# Nanobody substitutions against an archaeal DUF2283 domain-containing protein

The target is an archaeal DUF2283 domain-containing protein: MEKKIILVHNKEMETLDIWFDDPQEEYVCEEVGEEIILKKSKEGKVIGIEVLYFTGKDIPLEFKAIAKSKV

The starting binder is a nanobody, numbered sequentially along its chain: QVQLQESGGGLVQAGGSLRLSCAASGHTGSIKYIGWFRQAPGKEREFVGAIHWSRDKASYADSVKDRFTISRDNAKNTVYLEMNNLKPEDTAVYYCAALKYLLGTLSDPNEYQYWGQGTQVTVSS

All structures and binding changes here come from a computational model, and none has been measured.

1. How does p.Tyr33Met, in the binder's CDR1, change predicted binding? It boosts it, and this variant becomes the running best. Methionine keeps tyrosine's contact with target Met13 but cannot make its hydrogen bond to target Thr15. Meanwhile, binder Lys32 no longer sits close to the like-charged target Lys39. Less repulsion may help, though the contacts do not settle the cause.

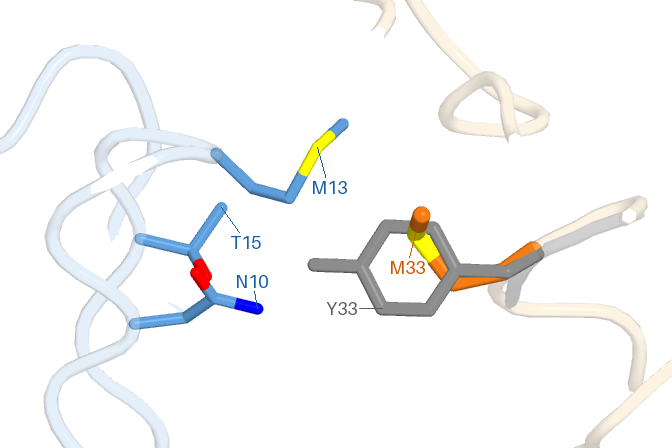
The p.Tyr33Met substitution beside target Asn10, Met13 and Thr15, with the old side chain gray, the new one orange and target residues blue. Only one of the repeated predictions is pictured each time, with dashes for its possible hydrogen bonds; the text goes by what most predictions agree on, which may be fewer bonds.

2. Would p.Gly29Tyr, in CDR1, count as an affinity-maturing change? No, predicted affinity stays flat, and the substitution is not kept. Both residues hydrogen-bond to target Cys29 backbone to backbone, which needs no particular side chain, and the ring adds no contact.

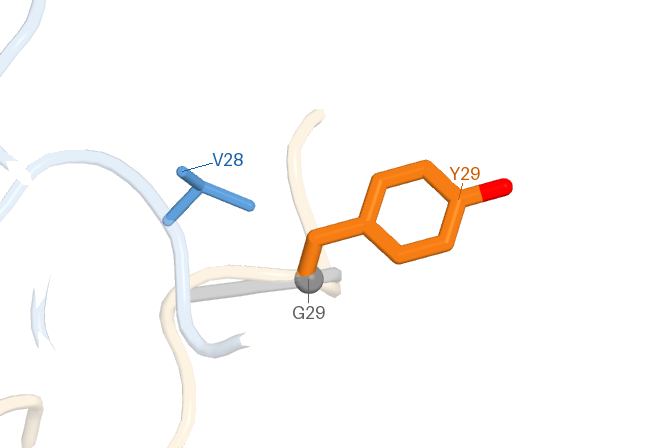
The p.Gly29Tyr substitution beside target Val28.

3. Where does the variant with p.Gly29Leu in CDR1 and p.Lys100Arg in CDR3 land relative to the running best? Above it in predicted binding, so both substitutions carry forward. Leucine preserves the backbone bond to target Cys29. Arginine retains lysine's contact and backbone hydrogen bond with target Glu26, adds a salt bridge to it, and reaches the backbone of target Gln24. Its broad guanidinium group plausibly suits this acidic patch, but neither substitution is tested alone.

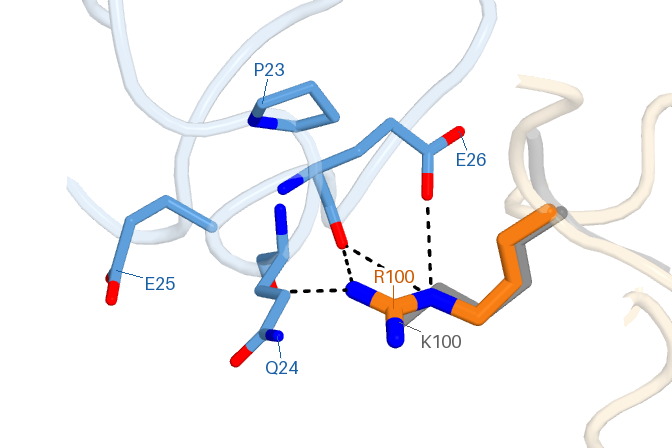
The p.Lys100Arg substitution beside target Pro23, Gln24, Glu25 and Glu26.

4. What happens to predicted affinity with p.Ser30Asp, in CDR1? It falls, so serine stays. Serine only grazes target Glu26, Tyr27 and Cys29. Aspartate rests against that tyrosine but brings a negative charge near the glutamate, and repulsion is the likely cost.

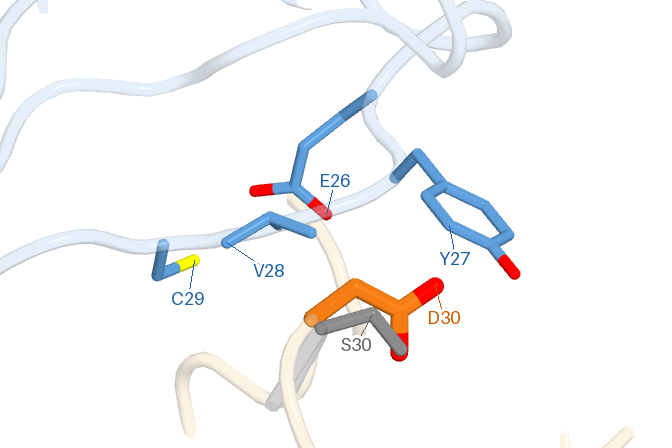
The p.Ser30Asp substitution beside target Glu26, Tyr27, Val28 and Cys29.

5. What does p.Ser30Ile do to modelled binding? It erodes it, and the variant is dropped. Isoleucine presses against target Glu26 and Tyr27 more fully than serine, but binder Arg100 loses its salt bridge to Glu26. The added bulk seems to disturb a neighbor's more useful interaction.

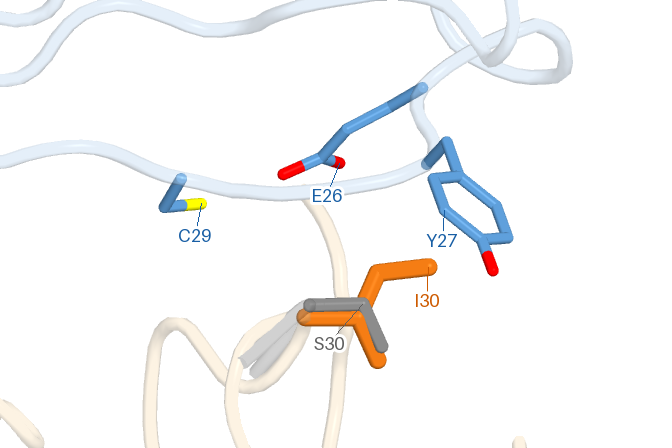
The p.Ser30Ile substitution beside target Glu26, Tyr27 and Cys29.

6. Would p.Leu29Gly, p.Ser30Arg and p.Arg100Asn together mature affinity? No, they are predicted to erode it, and none is kept. Glycine retains the backbone bond to target Cys29. Binder Arg30 lies against target Glu26 and Tyr27, taking over the salt bridge and backbone hydrogen bond to Glu26. The shorter binder Asn100 only skims target Glu26 and Lys39, losing the bond to target Gln24, while binder Ser59 loosens against target Glu12. Relocating the charge apparently cannot make up for the combined losses.

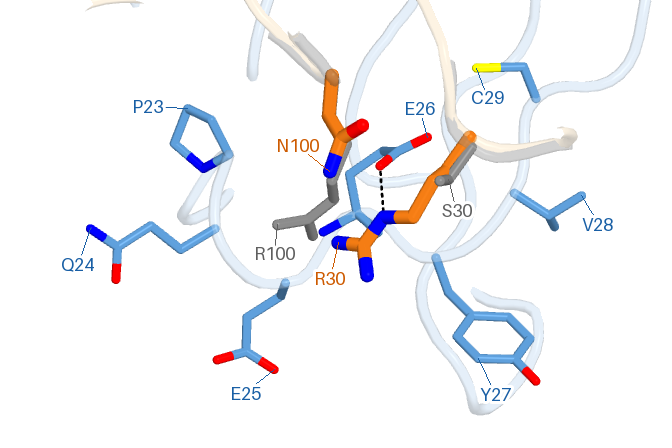
The p.Ser30Arg and p.Arg100Asn substitutions beside target Pro23 through Cys29.

7. Where does pairing p.Ser30Asn with p.Leu106Ser, in CDR3, place the design? Below the running best in predicted binding, so both are discarded. Asparagine settles against target Tyr27, and binder Lys32 gains a hydrogen bond to target Thr15. However, the small, polar serine gives up leucine's contact with target Met13, and binder Leu103 leaves target Pro23. Lost hydrophobic contact is a plausible cause, though the substitutions are not separated.

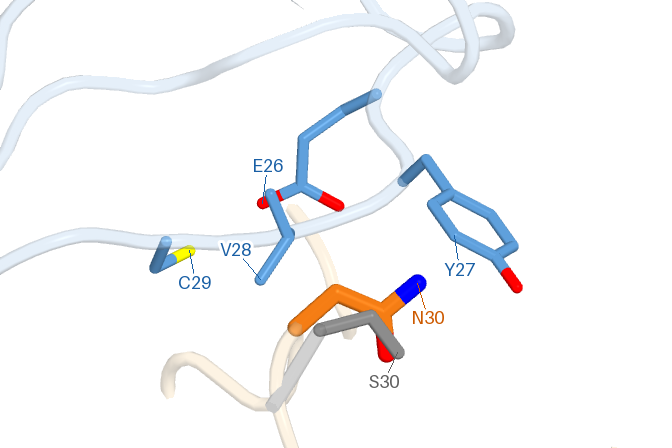
The p.Ser30Asn substitution beside target Glu26, Tyr27, Val28 and Cys29.

8. How does predicted affinity respond to p.Ser59Val, in CDR2? It holds steady, and serine remains. Valine gives up the hydrogen bond to target Glu12, still touches that residue, and reaches target Met13, as binder His52 now does too. Nonpolar contact seems to offset the lost bond.

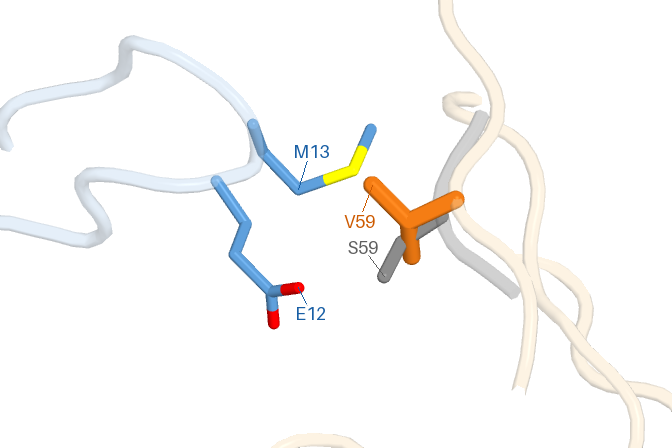
The p.Ser59Val substitution beside target Glu12 and Met13.

9. How do p.Ser30Gly and p.Lys32Gln in CDR1, with p.Asn110Glu in CDR3, change predicted binding? They leave it about as it is and are not adopted. Glycine, like serine, only brushes the target, and binder position 110 makes no lasting contact either way. Glutamine replaces lysine's salt bridges to target Asp17 and Glu50 with hydrogen bonds and leans against Glu50, suggesting that a neutral donor can serve these carboxylates.

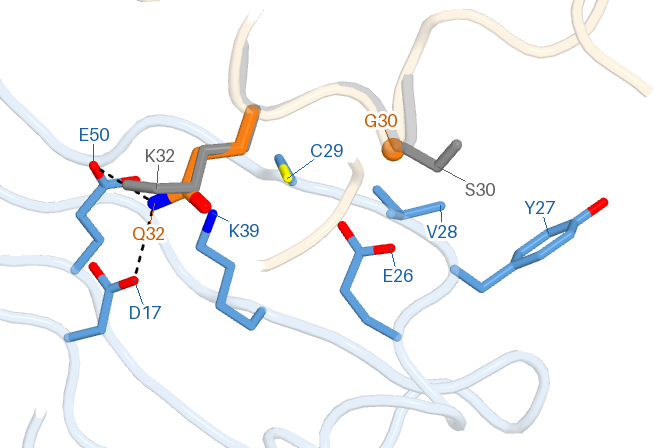
The p.Lys32Gln and p.Ser30Gly substitutions beside target Asp17, Glu26 through Cys29, Lys39 and Glu50.

10. Is p.Lys57Arg, in CDR2, an affinity-maturing change? No, predicted affinity stays flat, and lysine is retained. Both side chains lie along target Met13 and Glu14 and form a salt bridge with the latter. Arginine adds a hydrogen bond to the backbone of target Glu12, to no evident benefit.

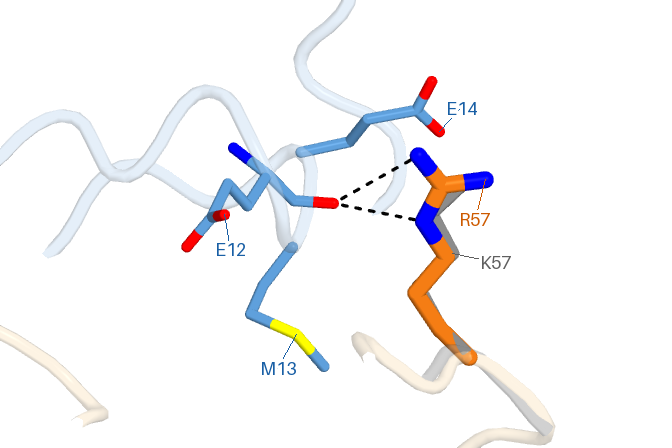
The p.Lys57Arg substitution beside target Glu12, Met13 and Glu14.

11. Where does the variant with p.His27Ile in CDR1 and p.Ser54Arg in CDR2 land? Below the running best in modelled binding, so it is set aside. Isoleucine touches target Tyr27 and Val28 but loses histidine's hydrogen bond to the Tyr27 backbone. Arginine turns serine's hydrogen bond with target Glu31 into a salt bridge and reaches target Ile37. Binder Lys32 and Arg55 also gain contacts, but binder Leu29 loses target Cys29, Arg100 its bridge to target Glu26, and Leu106 target Met13. The interface appears to shift at the expense of established contacts.

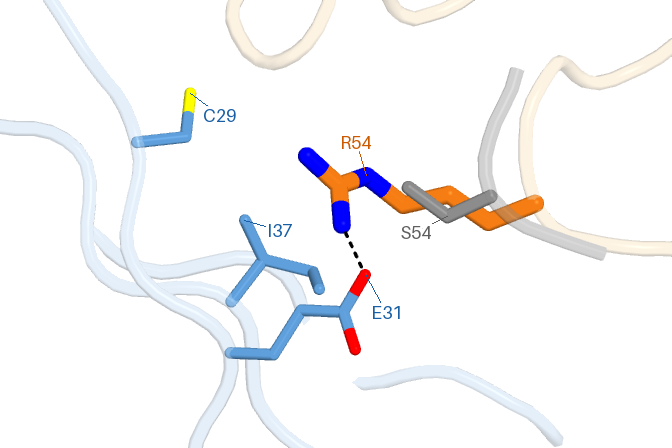
The p.Ser54Arg substitution beside target Cys29, Glu31 and Ile37.

12. What happens to predicted affinity with p.Lys32Gln and p.Met33Tyr in CDR1, plus p.Gln113His in CDR3? It rises, and all three enter the running best. Glutamine again trades salt bridges for hydrogen bonds to target Asp17 and Glu50, nestling against the latter. Tyrosine keeps the contact with target Met13 without regaining its bond to target Thr15. Binder position 113 has no stable contact before or after, and binder Lys57 eases off target Glu14. Since variant 9 also has glutamine without a gain, and variant 1 favors methionine, the benefit may depend on the combination.

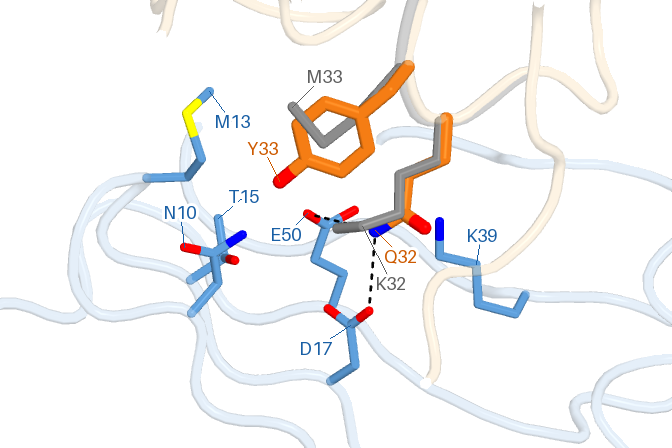
The p.Lys32Gln and p.Met33Tyr substitutions beside target Asn10, Met13, Thr15, Asp17, Lys39 and Glu50.

13. How does p.Ser30Thr affect computed binding? It leaves it essentially unchanged and is not kept. Threonine turns serine's glancing contact into a hydrogen bond with target Glu26, while binder Arg100 fits less closely against that glutamate but keeps its salt bridge. Gain and loss may cancel.

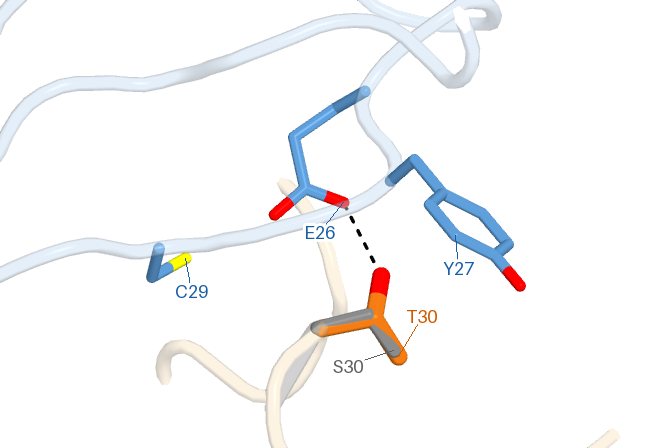
The p.Ser30Thr substitution beside target Glu26, Tyr27 and Cys29.

14. Would p.His27Arg, p.Lys57Ser and p.Tyr101Leu, one in each CDR, mature affinity? No, predicted affinity drops sharply, and the variant is dropped. Beforehand, the histidine bonds to the backbone of target Tyr27, the lysine touches target Met13, and the tyrosine lies against target Trp19, Pro23 and Gln24. Afterward, the model cannot place the binder reliably, so the new contacts are unknown and no single substitution can be blamed.

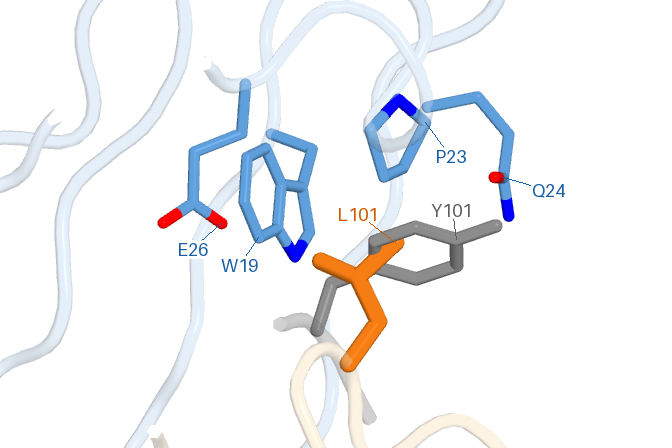
The p.Tyr101Leu substitution beside target Trp19, Pro23, Gln24 and Glu26.

15. Where does p.Tyr101Phe, in CDR3, stand against the running best? On par in predicted binding, so tyrosine stays. Phenylalanine meets the same target Trp19, Pro23 and Gln24, suggesting that the ring makes this contact and the hydroxyl is dispensable.

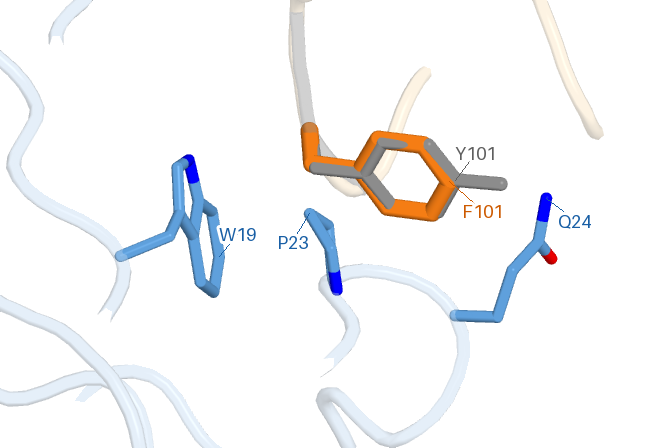
The p.Tyr101Phe substitution beside target Trp19, Pro23 and Gln24.

16. What change in predicted affinity follows p.Ser30Gly alone? It holds steady, and serine is retained. Glycine skims target Glu26, Tyr27 and Cys29 much as serine does, along with target Val28. The serine side chain apparently contributes little.

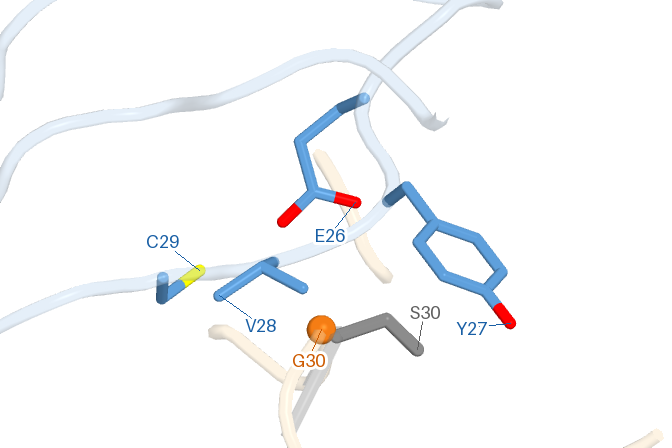
The p.Ser30Gly substitution beside target Glu26, Tyr27, Val28 and Cys29.

17. How do p.Ser30Asn, p.Lys57Asn and p.Leu103Trp, one in each CDR, change predicted binding? They erode it greatly, and none carries forward. Binder Asn30 meets target Glu26 and Tyr27 and bonds to the Glu26 backbone, while binder Asn57 adds a backbone hydrogen bond to its contact with target Met13. Tryptophan extends leucine's contact with target Pro23 to Ile6, Val8 and Trp19, and binder Leu102 reaches target Asn10. Yet binder Arg100 loses both its salt bridge and its close fit with target Glu26, which may outweigh the added contacts.

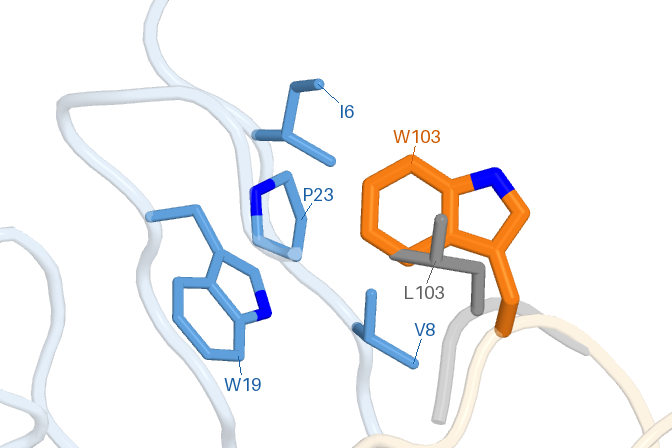
The p.Leu103Trp substitution beside target Ile6, Val8, Trp19 and Pro23.

18. Does p.Ala58Ser, in CDR2, qualify as affinity-maturing? No, predicted affinity stays flat, and alanine remains. Either residue only grazes target Met13, and the new hydroxyl finds no partner on the target.

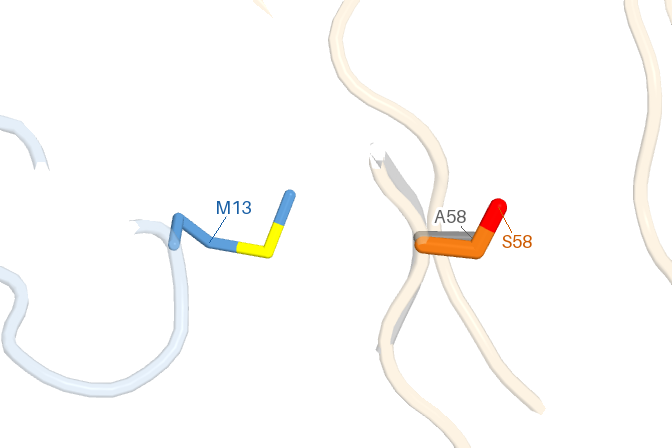
The p.Ala58Ser substitution beside target Met13.

19. Where does p.Lys57Asn alone land relative to the running best? On par in predicted binding, so lysine stays. Asparagine keeps the contact with target Met13 and hydrogen-bonds to its backbone, so a positive charge seems unnecessary here. The steep fall in variant 17 therefore probably involves its other substitutions, separately or in combination.

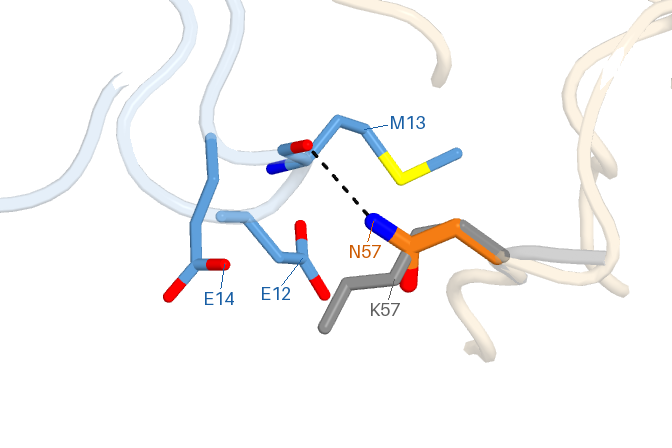
The p.Lys57Asn substitution beside target Glu12, Met13 and Glu14.

The best design overall is variant 12, with a confidently modelled interface and far better predicted binding than the start. It carries p.Gly29Leu, p.Lys32Gln, p.Lys100Arg and p.Gln113His, with Tyr33 restored: QVQLQESGGGLVQAGGSLRLSCAASGHTLSIQYIGWFRQAPGKEREFVGAIHWSRDKASYADSVKDRFTISRDNAKNTVYLEMNNLKPEDTAVYYCAALRYLLGTLSDPNEYHYWGQGTQVTVSS

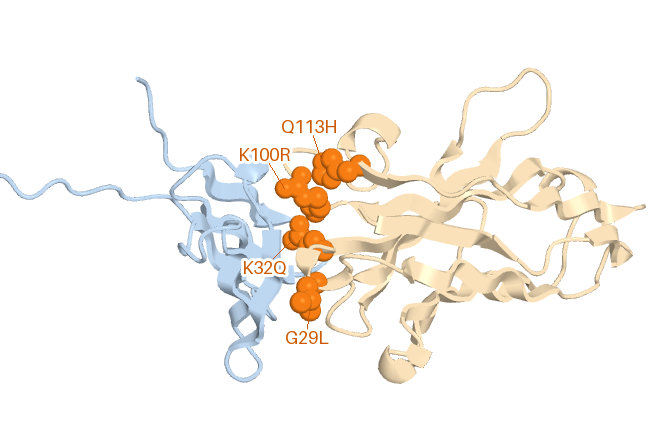
The final complex, with the target pale blue, the binder pale orange and side chains that differ from the start as orange spheres.

What does this target want from a binder? The predictions favor arginine at binder position 100, bridging to target Glu26 and bonding to the nearby backbone. Every variant seen to lose that bridge fares worse, although other changes always accompany the loss. They also favor keeping the hydrogen bonds from binder His27 and the backbone of position 29 to target Tyr27 and Cys29. Polar binder residues meet the other carboxylates: Gln32 at target Asp17 and Glu50, His52 at Glu50, Ser54 at Glu31 and Ser59 at Glu12.

For nonpolar contact, the predictions favor an aromatic ring at binder position 101 against target Trp19 and Pro23, Leu103 beside that proline, and Tyr33 and Leu106 against target Met13. Binder Arg55 rests on target Leu52 and Tyr53 but is never varied, while binder positions 57 to 59 tolerate modest changes.

Binder position 30 does best small and uncharged, as serine, glycine or threonine. The predictions argue against a negative charge or hydrophobic bulk there, and against any larger side chain that gains contacts while displacing Arg100 from target Glu26.